User: How does a small helical binder cover a greasy surface that has charged residues along its edge? The target is a CARD domain-containing protein from Pseudocrenilabrinae.

Target sequence: MTAGIGSSAPREDFVDKHRSQLIQRVSNIAPILDELLDKKVIDQEQYDKIRALPTSQDKMRELYSGPLKASAACKKIFYESLLANEIFLIEDLSKERSPARDNGEKNNKAQVLQDLKKSLAKLLEDFFQDLLDVFKALSNGLLKLFTNLLQNLAKVFESLAAYVVFPSCSGL

Starting minibinder: MSKEEKKKFLKILKRAQKEFDKMDKLQDEILKKVDDPEAARALRKLYRSSNKVKNIIQEIREVLKD

Computed backbone of the complex, before any changes:
Amino acid sequence: MTAGIGSSAPREDFVDKHRSQLIQRVSNIAPILDELLDKKVIDQEQYDKIRALPTSQDKMRELYSGPLKASAACKKIFYESLLANEIFLIEDLSKERSPARDNGEKNNKAQVLQDLKKSLAKLLEDFFQDLLDVFKALSNGLLKLFTNLLQNLAKVFESLAAYVVFPSCSGL
Amino acid sequence: MSKEEKKKFLKILKRAQKEFDKMDKLQDEILKKVDDPEAARALRKLYRSSNKVKNIIQEIREVLKD
């Protein structure tokens, strides 16, 4: 049996197929809810209602019974957010593995590590840009709450520089 | 990579993960105080970037443990 036209993409079927496992295993739903709000596939009232629930499981159940049931667009953004925030969970539920990751070969493992280091560097640059955007948007009083964290993040970035290559343009 | 360099990198990655977890908690505190929708959106973007960094850190840690 085939689902309807166009809206039955494999990613949306994944969300429906794995409802029970996703409800139980997604632990950090906050960034997912934030993205759904930012992409306007849920409204502020829905966001606030879900955030107020006491457990991740309750939040997920409400998300599934309301916005995900009502909107294919919400389901698509939700899947994309799962990929960004829960990639190991998505891989585990898919039961598919890259043969290169499981081979154990030294050269293959070294290449995977090098690729992951490049990804880390890019994601840190994106984080730093988003941090600058927060500085532009927050009042000075709220910025002071970040001061100690910023110092610690700077030391972490400095320590990581021995192991990853950063483009030098965004931190200056 | 030597075993000593691997240990050192794993320590740095663990420290990084702790600092990004602190970011998550701080964002929740600040979001309760922020009324400006643009500031709230900037904080949510930062939170998403933080989680992407944490996810890639976890992937690297798993590769290094194998």
């Amino acid at each position: 049996m085939t689902a309807g036209i166009g809206s039955s993409a494999p990613r949306e079927d994944f969300v429906d197929k794995h409802r029970s496992q996703l409800i139980q295993r997604v632990s950090n739903i906050a960034p997912i809810l934030d993205e759904l709000l930012d992409k306007k596939v849920i409204d502020q009232e829905q966001y606030d209602k879900i955030r107020a629930l006491p457990t991740s499981q309750d939040k997920m159940r409400e998300l599934y019974s309301g916005p995900l049931k009502a909107s294919a667009a919400c389901k698509k953004i939700f899947y994309e957010s799962l990929l960004a925030n829960e990639i190991f969970l998505i891989e585990d539920l898919s039961k598919e593995r890259s043969p290169a990751r499981d081979n154990g070969e030294k050269n293959n493992k070294a290449q995977v590590l090098q690729d992951l280091k490049k990804s880390l560097a890019k994601l840190l640059e994106d984080f730093f840009q988003d941090l600058l955007d927060v500085f532009k948007a927050l009042s000075n009083g709220l910025l002071k709450l970040f001061t100690n964290l910023l110092q610690n993040l700077a030391k972490v970035f400095e320590s990581l520089a021995a192991y990853v290559v950063f483009p030098s343009c965004s931190g200056l | 990579m030597s075993k000593e360099e691997k240990k050192k990198f794993l320590k740095i990655l663990k420290r990084a993960q702790k600092e990004f977890d602190k970011m998550d908690k701080l964002q929740d505190e600040i979001l309760k105080k922020v009324d400006d929708p643009e500031a709230a959106r900037a904080l949510r973007k930062l939170y998403r970037s933080s989680n992407k960094v944490k996810n890639i850190i976890q992937e690297i840690r798993e590769v290094l443990k194998d």

Expert: It has to bury nonpolar side chains without stranding charges away from water. The starting binder lays two helices across target leucines and phenylalanines, near acidic residues such as the target's Asp38 and Asp130. All structures and binding effects here come from computation, not measurement.

User: The first step mutates the binder with Phe9→Tyr/Phe20→His/Arg44→Glu. What happens?

Expert: Binding is predicted to weaken sharply, and no reliable bound structure emerges. In the binder's first helix, Phe9 originally rests on target Lys117 and Tyr163, and Phe20 on target Leu124, Phe127 and Leu153. A polar histidine plausibly suits that oily patch poorly, but the mutations cannot be separated.

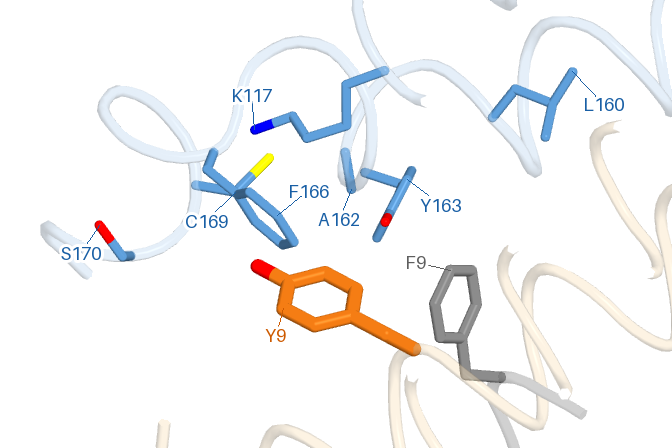
Phe9→Tyr near target Lys117 and Tyr163, with the old side chain gray, the new one orange and target residues blue. The close-ups each come from a single predicted structure, whose polar contacts are dashed; the discussion ignores those that don't recur across predictions.

User: And Val34→Thr/Val53→Ile/Val63→Ile?

Expert: Predicted binding is about level with the start. In the second helix, Ile53 adds target Phe127 to the valine's contacts, while Ile63 trades target Lys109 and Leu116 for Val112. Loop position 34 loses only a glancing contact.

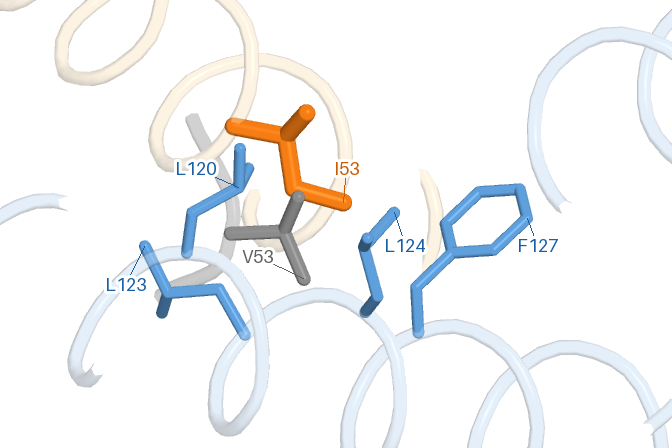
Val53→Ile beside target Leu123, Leu124 and Phe127.

User: What about Leu26→Met/Leu46→Ser/Glu59→Tyr?

Expert: The prediction hardly moves. Met26 lets go of target Phe146, and little Ser46 gives up target Phe127, Leu131 and Val134. Tyr59 reaches target Ile87 and hydrogen-bonds to Glu91, which may offset those losses.

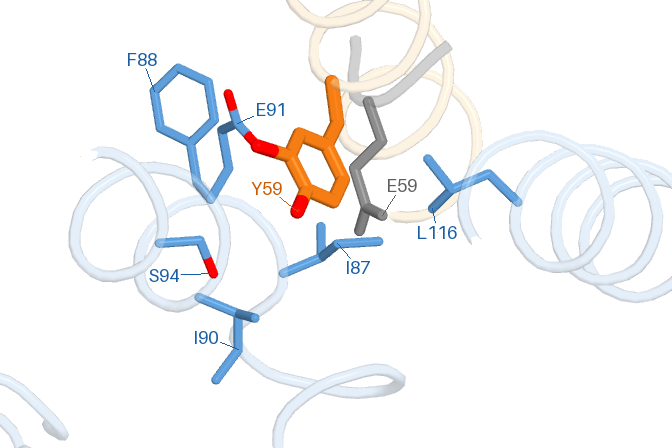
Glu59→Tyr with target Ile87, Glu91 and Leu116.

User: How does Phe9→Ile/Arg48→Ile/Val53→Ile fare?

Expert: It is predicted to weaken binding. Ile9 no longer reaches target Lys117, and Ile48 cannot form the arginine's salt bridge to target Asp38. Ile53 again gains target Phe127, so the other two are likelier causes.

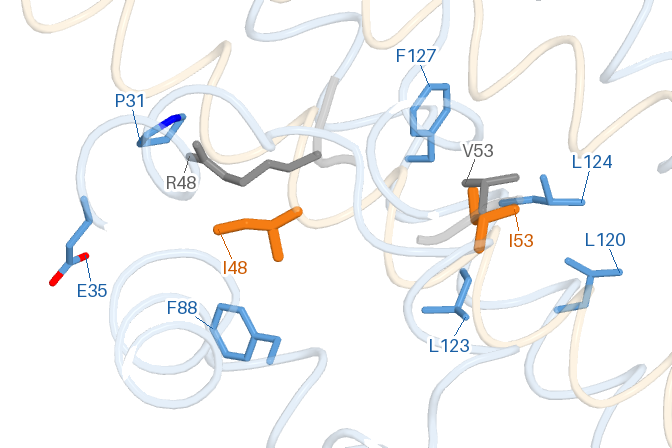
Val53→Ile and Arg48→Ile, with target Glu35, Leu123 and Phe127.

User: What does Lys22→Gln/Ile56→Tyr/Val63→Glu do?

Expert: It leaves predicted binding much the same. Tyr56 meets the same target residues as the isoleucine, suggesting room for a ring. Position 22 still only brushes the target, and Glu63 swaps target Leu116 for Leu113.

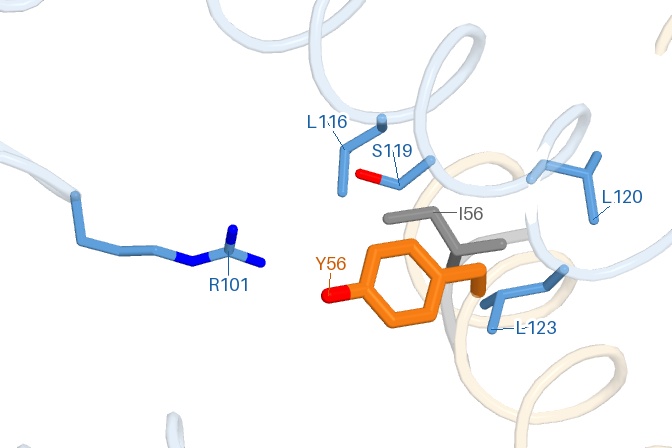
Ile56→Tyr against target Leu116, Ser119, Leu120 and Leu123.

User: And Met23→Leu/Leu26→Lys/Val53→Ile?

Expert: This step is predicted to strengthen binding, and it becomes the running best. Leu23 keeps target Phe127 and Phe146 while exchanging Leu149 for Leu153. Lys26 loses target Phe146 but stays on Leu145 and Leu149, probably through its hydrocarbon stem. Ile53 adds target Phe127, as it also does in steps that bring no gain, so no single mutation earns the credit.

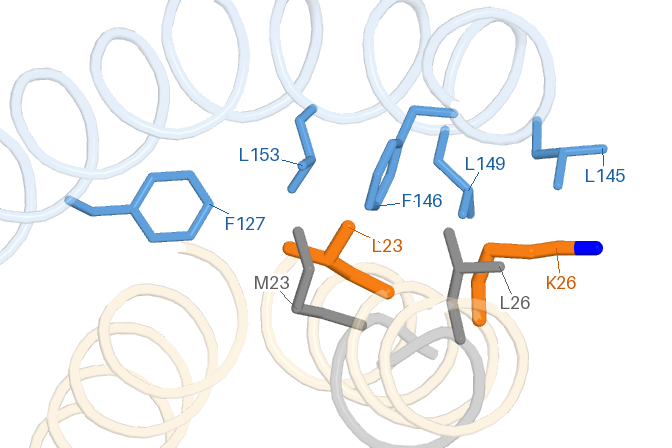
Met23→Leu and Leu26→Lys near target Phe127, Leu145, Phe146 and Leu149.

User: From that design, what about Ile56→Val/Glu62→Ile/Val63→Ile?

Expert: No real change in binding is predicted. The shorter Val56 drops target Ser119 but keeps three leucines. Ile63 moves from target Lys109 to Val112 and Leu113, and position 62 has little contact to lose.

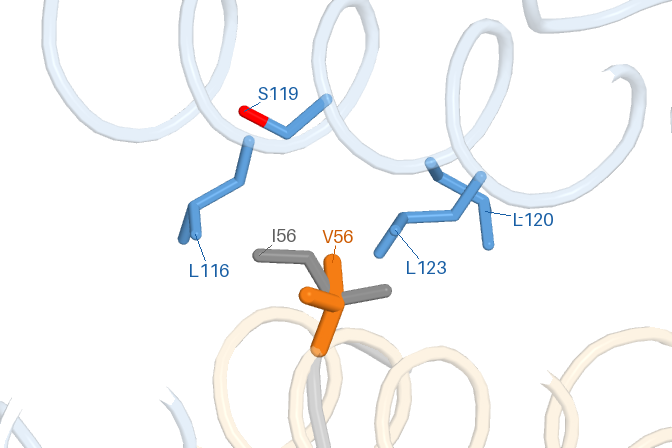
Ile56→Val beside target Leu116, Leu120 and Leu123.

User: What comes of Ile30→Ala/Lys52→Arg/Glu59→Asn?

Expert: These are predicted to strengthen binding greatly, and all three join the running best. Lys52 lies against target Ala84 and Leu123, whereas Arg52 forms salt bridges with target Glu35 and Asp38, despite the like charge of nearby Lys39. Its broad guanidinium group is well suited to spanning two acids. Asn59 leaves target Leu116 to hydrogen-bond with the backbone of Leu83 and Ala84. Ala30 sheds target Leu142 and Leu145, keeping Phe146. The new polar links are a plausible source of the gain, though none is tested alone.

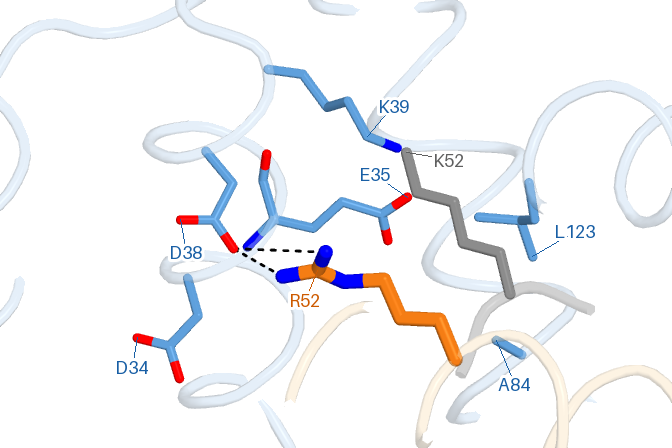
Lys52→Arg with target Glu35, Asp38, Lys39 and Leu123.

User: Building on that, what about Lys22→Met/Leu46→Met/Asn55→Leu?

Expert: Binding is predicted to hold steady. Flexible Met46 retains all the leucine's partners and adds target Phe146. Positions 22 and 55 stay on target Leu149 and Ala84 respectively, so greasier side chains find nothing new there.

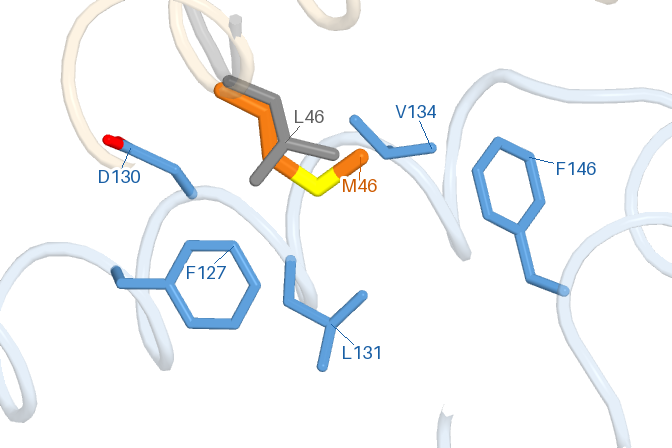
Leu46→Met among target Phe127, Leu131, Val134 and Phe146.

User: And Ile12→Tyr/Lys26→Arg/Asp66→Val?

Expert: Predicted binding stays about where it is. Tyr12 loses target Leu160, which the binder's Phe9 and Leu13 pick up. Arg26 replaces packing on target Leu145 with a hydrogen bond to its backbone, and the binder's last residue remains marginal.

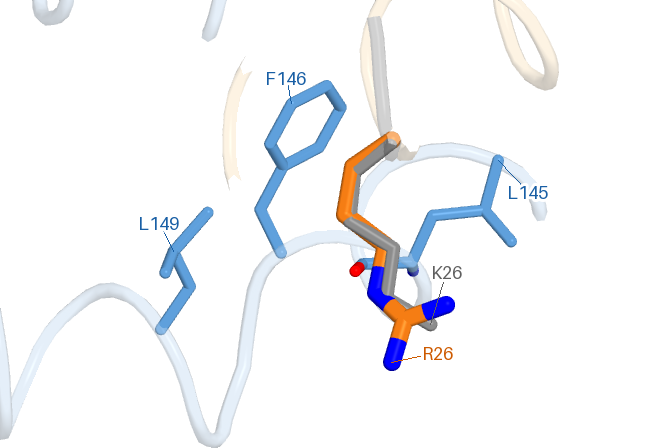
Lys26→Arg alongside target Leu145, Phe146 and Leu149.

User: How about Lys45→Asn/Arg52→Tyr/Asp66→Gln?

Expert: Together they are predicted to weaken binding. Tyr52 hydrogen-bonds to target Asp38 but loses both salt bridges, and Asn45 largely withdraws from target Asp38 and Asp130. Removing two positive charges beside these acids probably outweighs Gln66's new hydrogen bond to target Glu91.

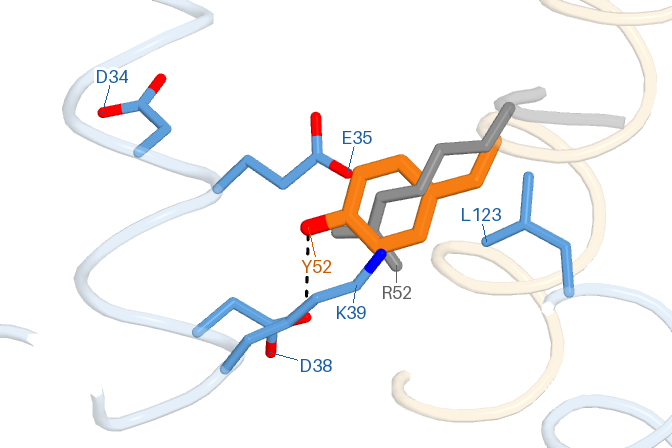
Arg52→Tyr facing target Glu35, Asp38 and Lys39.

User: What follows from Phe9→Pro/Ala30→Pro/Arg48→Asn?

Expert: A large weakening of binding is predicted. Pro9 loses target Lys117, and Asn48 forfeits the salt bridge to target Asp38. Pro30 gains target Leu145, but proline lacks the backbone NH a helix needs, so two of them may distort the first helix.

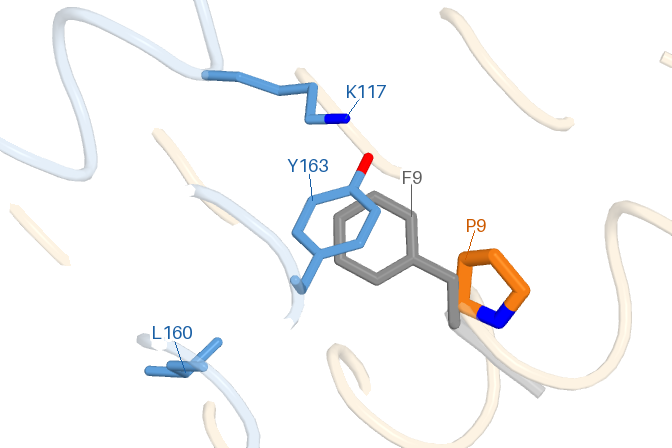
Phe9→Pro near target Lys117, Leu160 and Tyr163.

User: And Leu13→Ile/Arg15→Pro/Asn59→Asp?

Expert: This step is predicted to weaken binding severely. Asp59 shifts to target Phe88 and Leu116 and loses the asparagine's backbone hydrogen bonds, perhaps because its side chain cannot donate any. Positions 13 and 15 only graze the target, but Pro15 may bend the helix: the binder's Phe9, Glu19 and Phe20 all lose contacts.

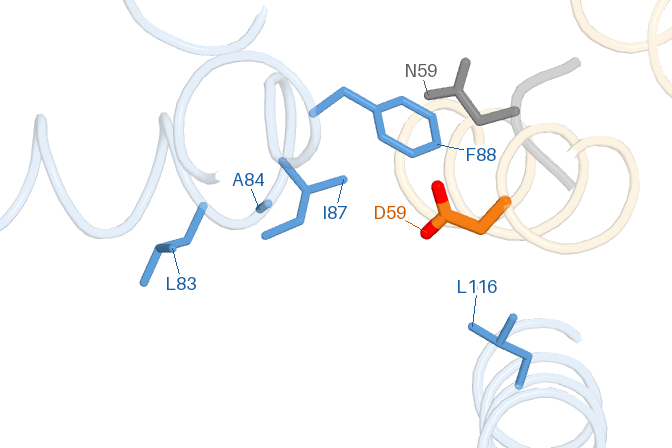
Asn59→Asp with target Leu83, Ala84, Phe88 and Leu116.

User: What does Glu5→Asp/Leu46→Ile/Arg52→Tyr give?

Expert: It gives much weaker predicted binding. Tyr52 again lacks the salt bridges, and Ile46 loses target Phe127, while position 5 stays peripheral. Since Ser46 loses more in an earlier neutral step, reduced packing at 46 is an incomplete explanation.

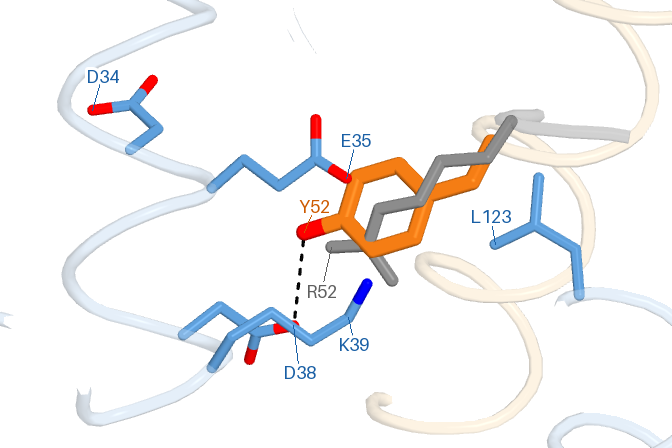
Arg52→Tyr near target Glu35, Asp38 and Leu123.

User: What about Phe20→Gln/Arg52→Tyr/Ile56→Leu?

Expert: Binding is predicted to weaken drastically, with no trustworthy complex to inspect. Glutamine replaces a ring that sits in the target's hydrophobic patch, and tyrosine removes the charge facing its acids. Either could be costly, and the effect of Leu56 is unresolved.

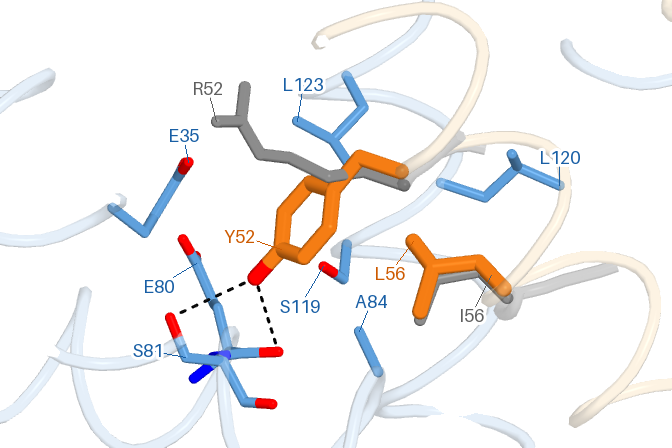
Arg52→Tyr and Ile56→Leu, with target Glu35, Ala84, Leu120 and Leu123.

User: And Phe9→Tyr/Phe20→Tyr/Leu46→Val?

Expert: The combination is predicted to weaken binding substantially. Tyr20 slips off target Leu124 and Leu153, possibly because its hydroxyl resists burial. Tyr9 exchanges target Lys117 for Phe166, and the smaller Val46 loses target Leu131.

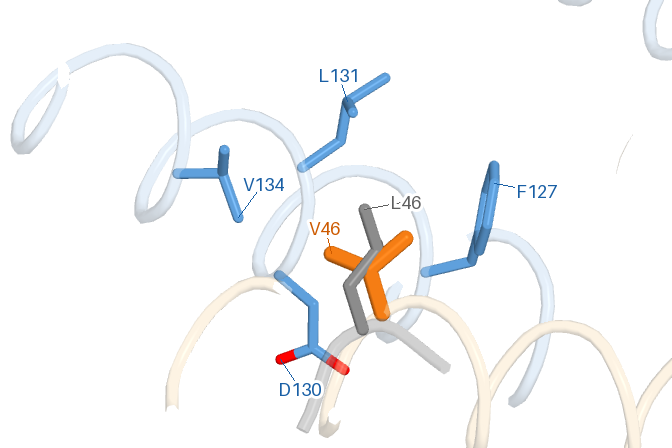
Leu46→Val beside target Phe127, Asp130, Leu131 and Val134.

User: How does Asp36→Glu/Ile56→Val/Ile57→Lys turn out?

Expert: Predicted binding weakens markedly. Val56 trades target Leu83 for Leu116, and loop position 36 remains barely involved. Lys57 presses against target Leu120, perhaps an awkward place for a charge. Val56 also appears in a neutral step, which casts suspicion on Lys57, but the contacts do not settle it.

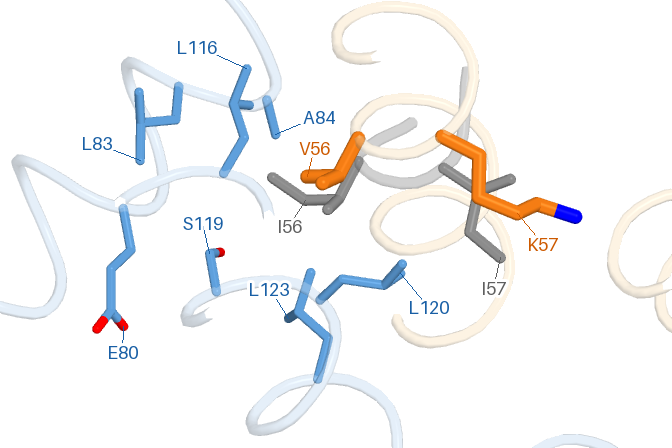
Ile56→Val and Ile57→Lys near target Leu83, Leu116, Leu120 and Leu123.

User: Which design comes out best, and what does this target want?

Expert: The best carries Met23→Leu/Leu26→Lys/Ile30→Ala/Lys52→Arg/Val53→Ile/Glu59→Asn. It is predicted to bind far more strongly than the start, with a confidently modelled interface.

Final minibinder: MSKEEKKKFLKILKRAQKEFDKLDKKQDEALKKVDDPEAARALRKLYRSSNRIKNIIQNIREVLKD

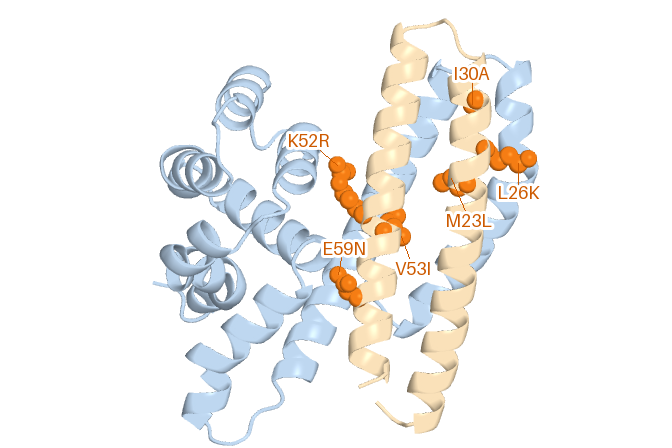
The whole final complex, with the target pale blue, the binder pale orange and side chains that differ from the start as orange spheres.

The predictions favor a nonpolar core with polar partners at its edge, though mutations always come in groups, so individual preferences are inferences. The binder's Phe20, Leu23, Leu46 and Ile53 gather around target Phe127, while Ile56 and Ile60 cover the leucines around target Leu120. Binder Phe9 and Ile12 hold target Tyr163. Every step that replaces either binder phenylalanine, even with tyrosine, weakens predicted binding.

At the edge, the predictions favor arginines at binder positions 48 and 52, facing target Glu35 and Asp38, and asparagine at 59 for the backbone of target Leu83 and Ala84. Binder positions 22, 26, 56 and 63 appear more tolerant. The predictions argue against prolines within the helices, polar groups at position 20, loss of positive charge beside the target's acids and, more tentatively, lysine at 57.